User: A lone arginine stands among the largely hydrophobic strand residues of this site on mannose-6-phosphate isomerase from a Candidatus Bathyarchaeota archaeon. I have a 90-residue minibinder for it.

Target: MIVMVKRVEKPWGWEEFLVENEFYRIKRLHVNAGCRNSLQRHKEKVETLIYPDGKIVHVPPLKVHRIEAPPDKDLEVLEVSHGKDEDVERLEDDYGRTTKT

Starting binder: EKKKKDLNVSDEELEEAAKIVAKSFSPEWLKNFRKNVKKMGKKEQIDEGKKKAKEKLKKEKDLSKEEYQHPITYYLLAALLADLPDKEKQ

Structure prediction before any mutation:
Amino acid sequence: MIVMVKRVEKPWGWEEFLVENEFYRIKRLHVNAGCRNSLQRHKEKVETLIYPDGKIVHVPPLKVHRIEAPPDKDLEVLEVSHGKDEDVERLEDDYGRTTKT
Amino acid sequence: EKKKKDLNVSDEELEEAAKIVAKSFSPEWLKNFRKNVKKMGKKEQIDEGKKKAKEKLKKEKDLSKEEYQHPITYYLLAALLADLPDKEKQ
Repeated sequence: MIVMVKRVEKPWGWEEFLVENEFYRIKRLHVNAGCRNSLQRHKEKVETLIYPDGKIVHVPPLKVHRIEAPPDKDLEVLEVSHGKDEDVERLEDDYGRTTKT
Repeated sequence: EKKKKDLNVSDEELEEAAKIVAKSFSPEWLKNFRKNVKKMGKKEQIDEGKKKAKEKLKKEKDLSKEEYQHPITYYLLAALLADLPDKEKQ
């Protein structure tokens, strides 16, 4: 049931699905100032994160990672990924959404 | 299920995807990204990476779905660096 939305609201901001096909997915992640997404890892999903400061982070399976905005500025990060988008294990979450392992 | 028998992702499809993504970012975001990449001296590295990705797509017929991460990443980086003029909309 994927009726509509190119933007998915999150407690820390939102995600926008820009391109998705059977080979890759490209999202823009908007993290509100002072917020962060869950500390997480993926069992099989692979992603690359592109930051506005030019930093490029490769996230292979099982690598623990988190995106955190500075206290006074929103942060938008580009995510390129392959694998199931629901492949997320949340280890820590400011919003109580931790995922069972 | 993922299919690996068909490599339907062409240079033109990656270019189109990259353009869509680049156009989705604010002018301020793009300006910051371009400034920081140039300050870090990475522009030539990104341009070269895209050239290598394009050559790989032409040379390699059976890329796995995971192997597209590298090509699409460099097409995206190059598109984000491109100075896309919006002045004709004025």

Model: That is the target's Arg28, beside Leu18, Ile26 and Leu78. All structures and binding outcomes here are computed, not measured.

User: In the first trial, how does A17F/I72M compare with the start?

Model: It is predicted to bind more weakly. In helix 1, binder Phe17 meets the same target Val19 and Tyr24 as alanine. In helix 4, Met72 adds target Val80 to Tyr24 and Ile26. These contacts don't explain the decline.

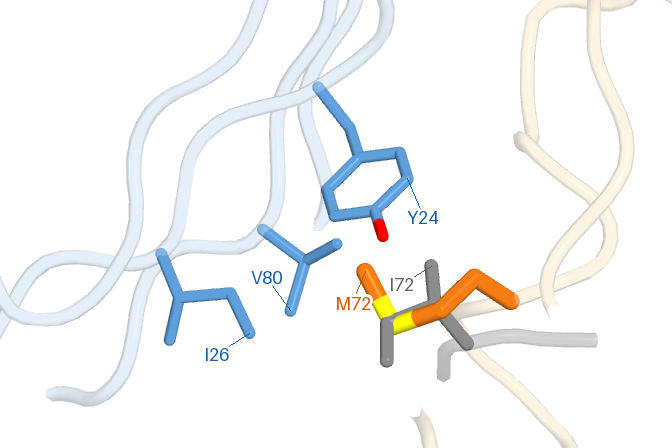
I72M near target Tyr24, Ile26 and Val80, with the old side chain gray, the new orange and the target blue. The close-ups each come from a single predicted structure, whose polar contacts are dashed; only those that persist from model to model count as bonds in the text.

User: Is N36T/L77R beneficial, detrimental or neutral?

Model: Strongly detrimental, by prediction. In helix 2, binder Thr36 hydrogen-bonds to the backbone of target Asp53 instead of Pro52. Binder Arg77 keeps target Ile56 but loses Ile50, and its charge probably suits those isoleucines poorly.

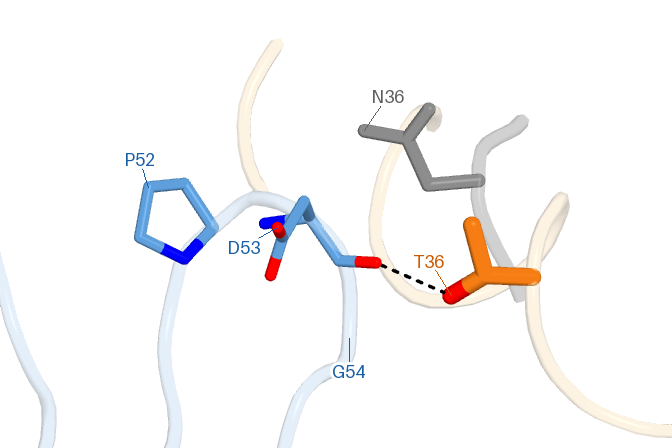
N36T beside target Pro52, Asp53 and Gly54.

User: True or false: F25M/N36R would favor binding.

Model: True in the model, and this becomes the current lead. The binder's loop residue Met25 keeps phenylalanine's partners, target Arg28 and Leu78. Binder Arg36 lies against target Asp53, plausibly suiting its negative charge, while binder Asn32 takes over the hydrogen bond to the Pro52 backbone. Neither replacement can be credited alone.

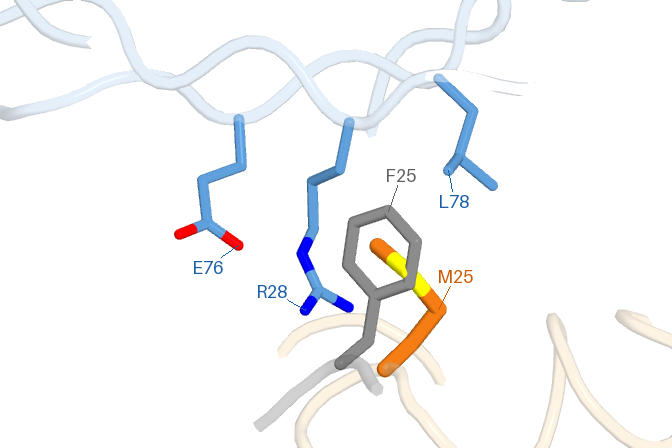
F25M near target Arg28, Glu76 and Leu78.

User: Is binding preserved, improved or reduced by adding H70L/I72V?

Model: Improved, as computed, so both join the current lead. Binder Leu70 gives up histidine's contacts with target Phe23 and Tyr24. Binder Val72 reaches target Tyr24, Ile26 and Val80, where the preceding lead's isoleucine reaches only Tyr24. The smaller side chain may seat helix 4 better.

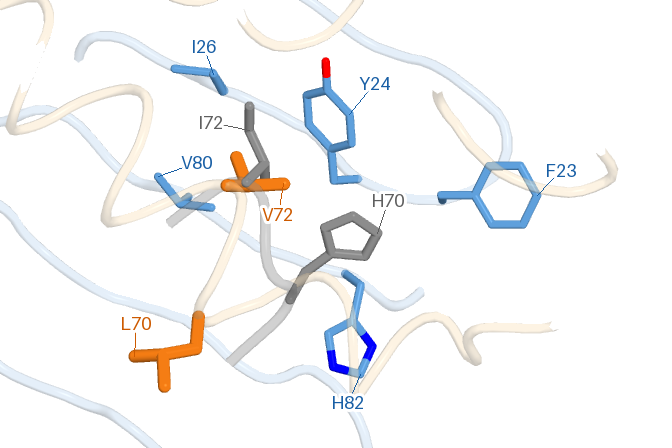
H70L/I72V near target Phe23, Tyr24, Ile26, Val80 and His82.

User: Does Q69N/L70Q undermine the current lead?

Model: Yes, predicted binding falls. Binder Asn69 keeps glutamine's hydrogen bonds to target Thr48 and the Val80 backbone and also bonds to His82, but no longer rests against Val80. Binder position 70 stays out of contact. Extra hydrogen bonds evidently guarantee no gain.

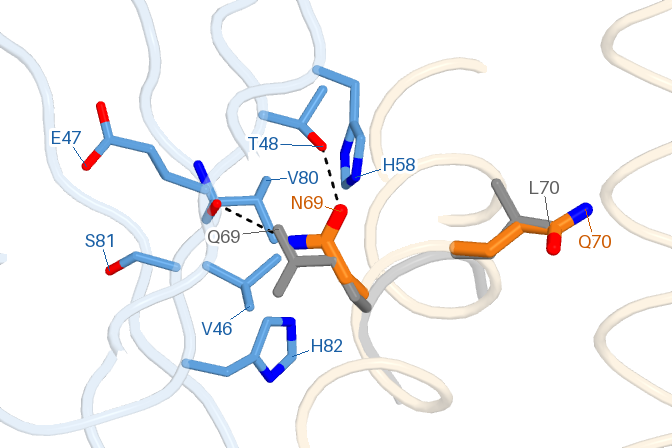
Q69N/L70Q near target Val46, Thr48, Val80 and His82.

User: How does M25W/V37I compare?

Model: It is expected to bind far more weakly. Binder Trp25 adds target Glu76 and Val77 to methionine's partners, and binder Ile37 presses closer to target Gly54. Binder Phe33 loses its backbone hydrogen bond with target Pro52, suggesting that the added bulk disturbs neighboring contacts.

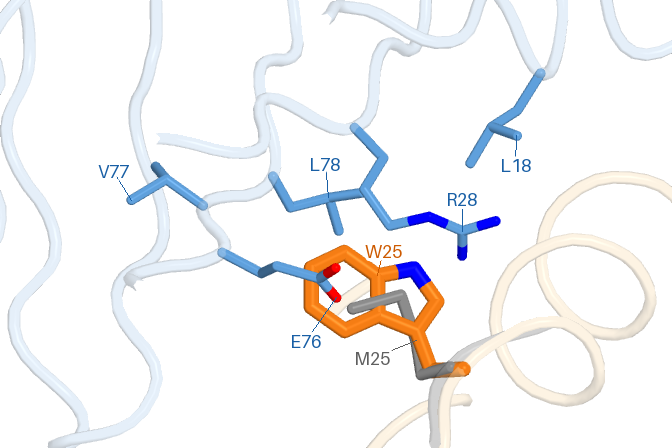
M25W near target Arg28, Glu76, Val77 and Leu78.

User: Which label fits S24A/F33N?

Model: Highly detrimental in the prediction, with the binder repositioned. Binder Ala24 lacks the hydroxyl that bonds to target Arg28. Binder Asn33 trades an aromatic ring's cover over target Ile50, Pro52 and Gly54 for a hydrogen bond to the Tyr51 backbone. Either loss could matter.

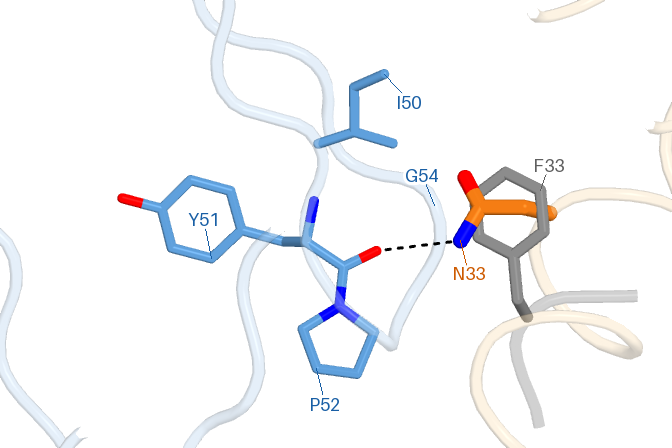
F33N near target Ile50, Tyr51, Pro52 and Gly54.

User: Would L7F/E13D favor binding?

Model: No, the model disfavors it. The binder's loop residue Phe7 reaches target Asn21 and Phe23, where leucine has no lasting contact. Binder Asp13 brushes target Tyr24 instead of Met1. The contacts leave the decline unexplained.

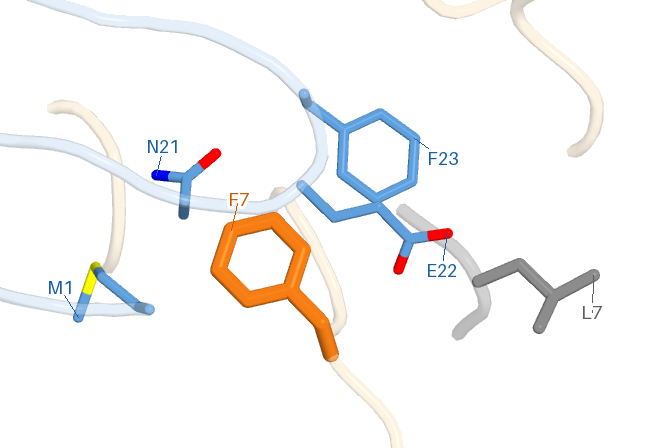
L7F near target Asn21 and Phe23, with the old binder laid onto the new pose.

User: What happens to binding with N32F/V72D?

Model: It is predicted to drop sharply, and the binder cannot be placed reliably. Binder Phe32 lacks the amide that bonds to the target's Pro52 backbone. Asp72 would presumably bury a charge against target Tyr24, Ile26 and Val80.

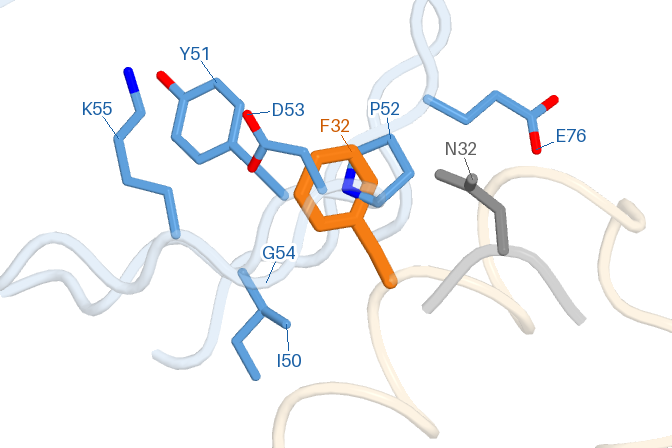
N32F near target Pro52 and Asp53, with the variant laid onto the earlier pose.

User: Does R36Y/K65N undermine the current lead?

Model: Yes, severely, as modelled. Binder Tyr36 touches target Asp53 and Gly54 but loses the lead's hydrogen bond to the Asp53 backbone. Binder Asn65 meets target Val46 and His82, perhaps too short for lysine's contacts with Phe23 and the Glu22 backbone.

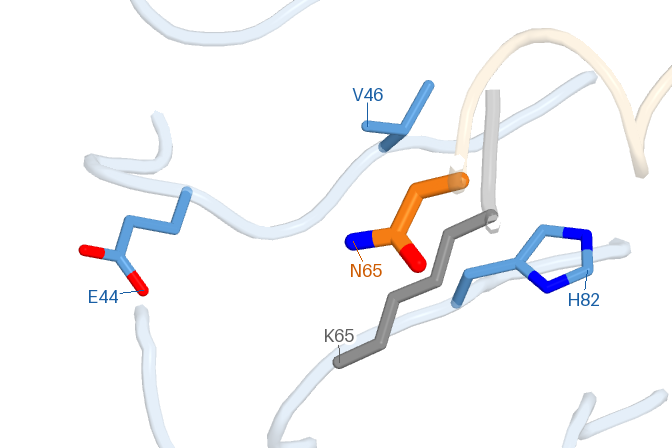
K65N near target Glu44, Val46 and His82, with the old binder laid onto the new pose.

User: How does I20A/Y68N bind by comparison?

Model: Much more weakly in the prediction, and in a different position. Binder Ala20 loses target Val3 and only grazes Leu18 and Val19. Binder Asn68 leaves target Phe23, probably for want of tyrosine's ring.

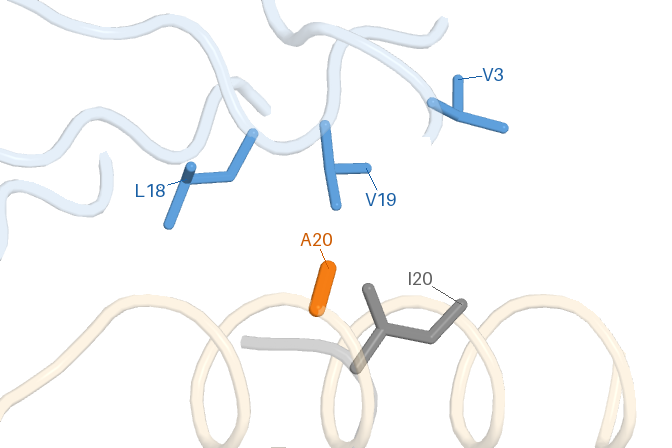
I20A near target Val3, Leu18 and Val19.

User: How would you label V9I/S24P?

Model: Strongly detrimental by computation, with no trustworthy placement. In the current lead, the binder's loop residue Val9 touches target Phe23 and Tyr24, which isoleucine might crowd. Binder Pro24 removes the hydroxyl that bonds to target Arg28 and may distort helix 1.

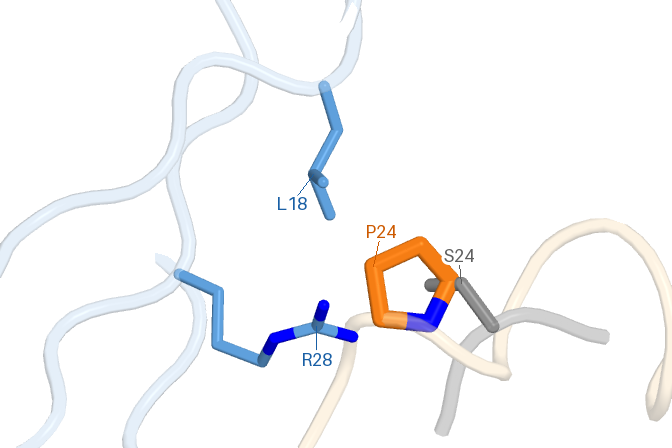
S24P near target Leu18 and Arg28, with the variant laid onto the earlier pose.

User: True or false: V9I/F33H would favor binding.

Model: False; predicted binding is far weaker and the binder moves. Binder Ile9 only skims target Tyr24. Binder His33 keeps target Ile50 but loses Pro52 and Gly54, suggesting that a polar ring substitutes poorly for phenylalanine.

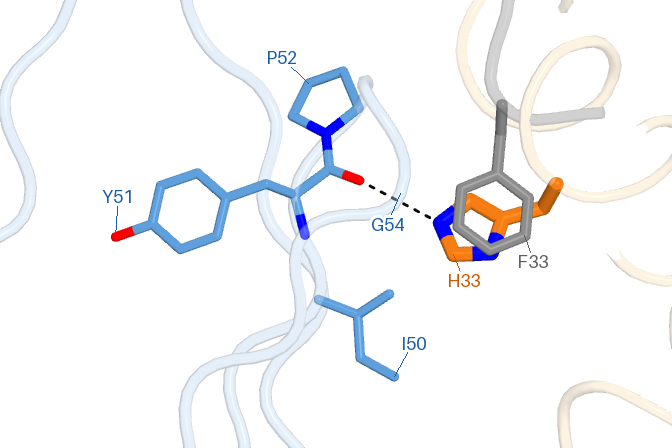
F33H near target Ile50, Tyr51, Pro52 and Gly54.

User: Is binding preserved, improved or reduced with E13Q/T73H?

Model: Greatly reduced in the model, which finds no dependable arrangement. In the current lead, binder Glu13 just grazes target Met1, and binder Thr73 target Thr48 and Val80. Histidine may be too bulky there, but such faint contacts settle little.

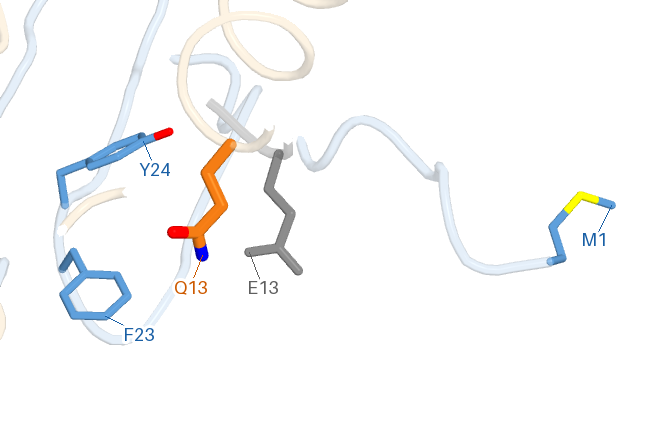
E13Q near target Met1, Phe23 and Tyr24.

User: Does L14N/R36S undermine the current lead?

Model: Yes, expected binding declines. Binder Asn14 exchanges leucine's nonpolar contact with target Tyr24 for a hydrogen bond. Binder Ser36 still touches target Asp53 but lacks arginine's charge and backbone bond. Either change could be responsible.

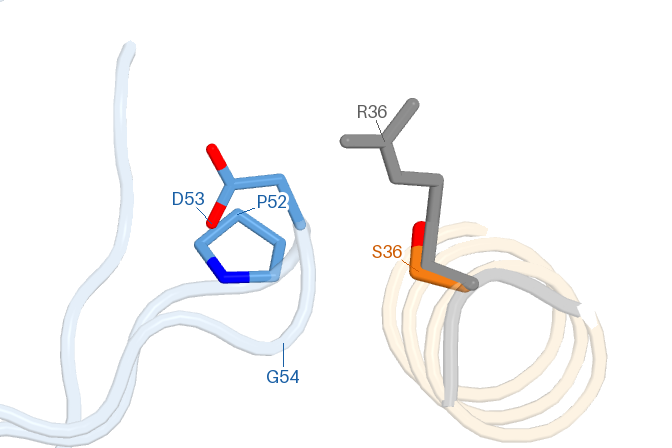
R36S beside target Pro52, Asp53 and Gly54.

User: How does W29Y/Y68F compare?

Model: It is predicted to bind far less tightly. Binder Tyr29 touches more of the target but hydrogen-bonds to the backbone of Ile50, whereas tryptophan bonds to that of Glu76. Binder Phe68 adds target Tyr24 and His82 to Phe23. Binder Ser24 loses its side-chain bond to target Arg28, so the gains may disrupt the fit elsewhere.

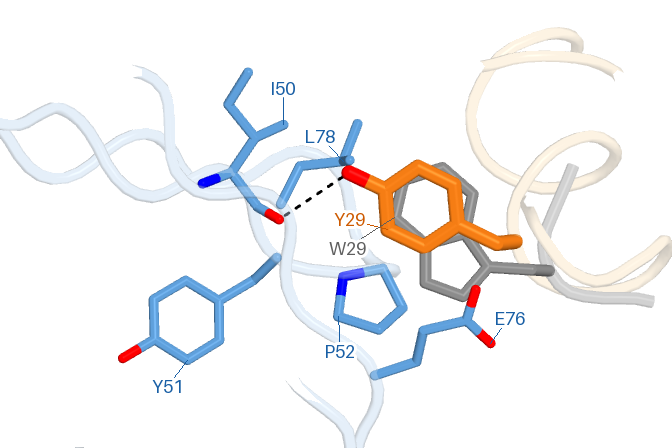
W29Y near target Ile50, Pro52, Glu76 and Leu78.

User: Which label suits A17R/I20T?

Model: Roughly neutral by prediction, so the current lead stays. Binder Arg17 touches target Val19 as alanine does, while binder Thr20 lets go of target Val3. That contact looks dispensable, hinting that Y68N matters more in I20A/Y68N, though alanine and threonine may behave differently.

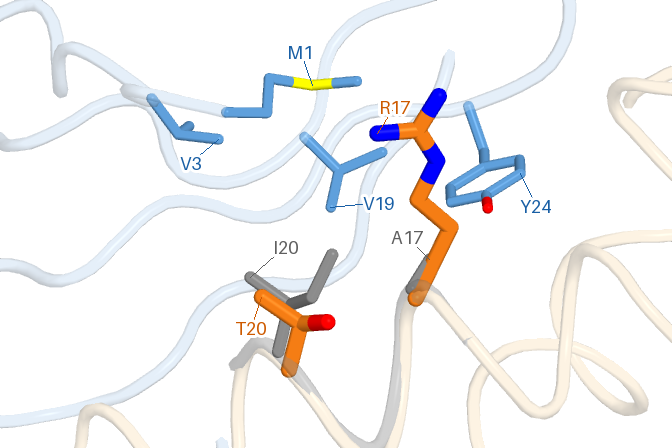
A17R/I20T near target Met1, Val3, Val19 and Tyr24.

User: Would S24Q/T73S favor binding?

Model: No, the model strongly disfavors it. Binder Gln24 touches target Leu18 and keeps the backbone hydrogen bond to Arg28, but loses the side-chain one, as alanine does. Binder Ser73 only brushes target Val80, losing threonine's faint contact with Thr48.

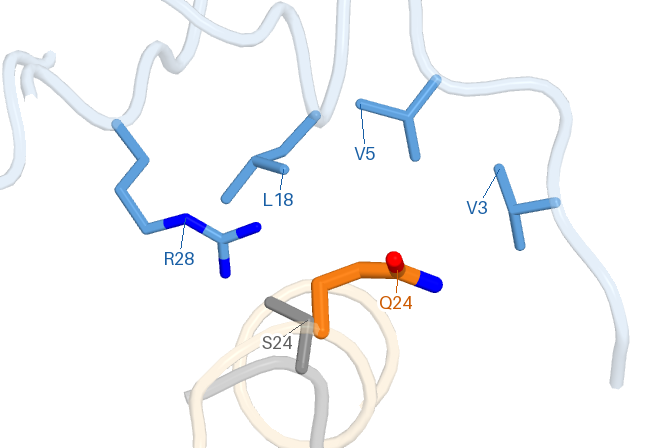
S24Q near target Leu18 and Arg28.

User: Which design is best overall?

Model: The one carrying F25M/N36R/H70L/I72V, predicted to bind far better than the start, with a confidently modelled interface.

Final binder: EKKKKDLNVSDEELEEAAKIVAKSMSPEWLKNFRKRVKKMGKKEQIDEGKKKAKEKLKKEKDLSKEEYQLPVTYYLLAALLADLPDKEKQ

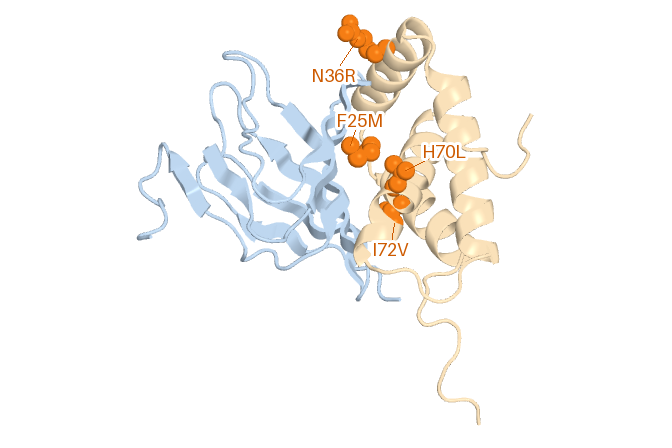
The final complex, with the target pale blue, the binder pale orange and the changed side chains as orange spheres.

User: What does this target want from a binder?

Model: The predictions favor compact nonpolar side chains over its strands, with hydrogen bonds around them, though paired replacements make each preference an inference. Binder Val21, Val72, Leu76, Leu77 and Leu80 together cover target Leu18, Ile26, Ile50, Ile56, Leu78 and Val80. Target Arg28 is best met by the binder's small hydroxyl-bearing Ser24 and flexible Met25.

Around target Pro52 and Asp53, the predictions favor large hydrophobic rings at binder Trp29 and Phe33, an amide at Asn32 and a long cation at Arg36. Near target Phe23 and Tyr24, they favor binder Val9, Leu14, Lys65 and Tyr68, with Gln69 bonding to target Thr48 nearby.

Binder positions 17 and 20 tolerate at least arginine and threonine together. The predictions argue against charge at binder positions 72 and 77, polar residues at 33, tryptophan at 25 and replacing Ser24, and against judging a design simply by how much of the target it touches.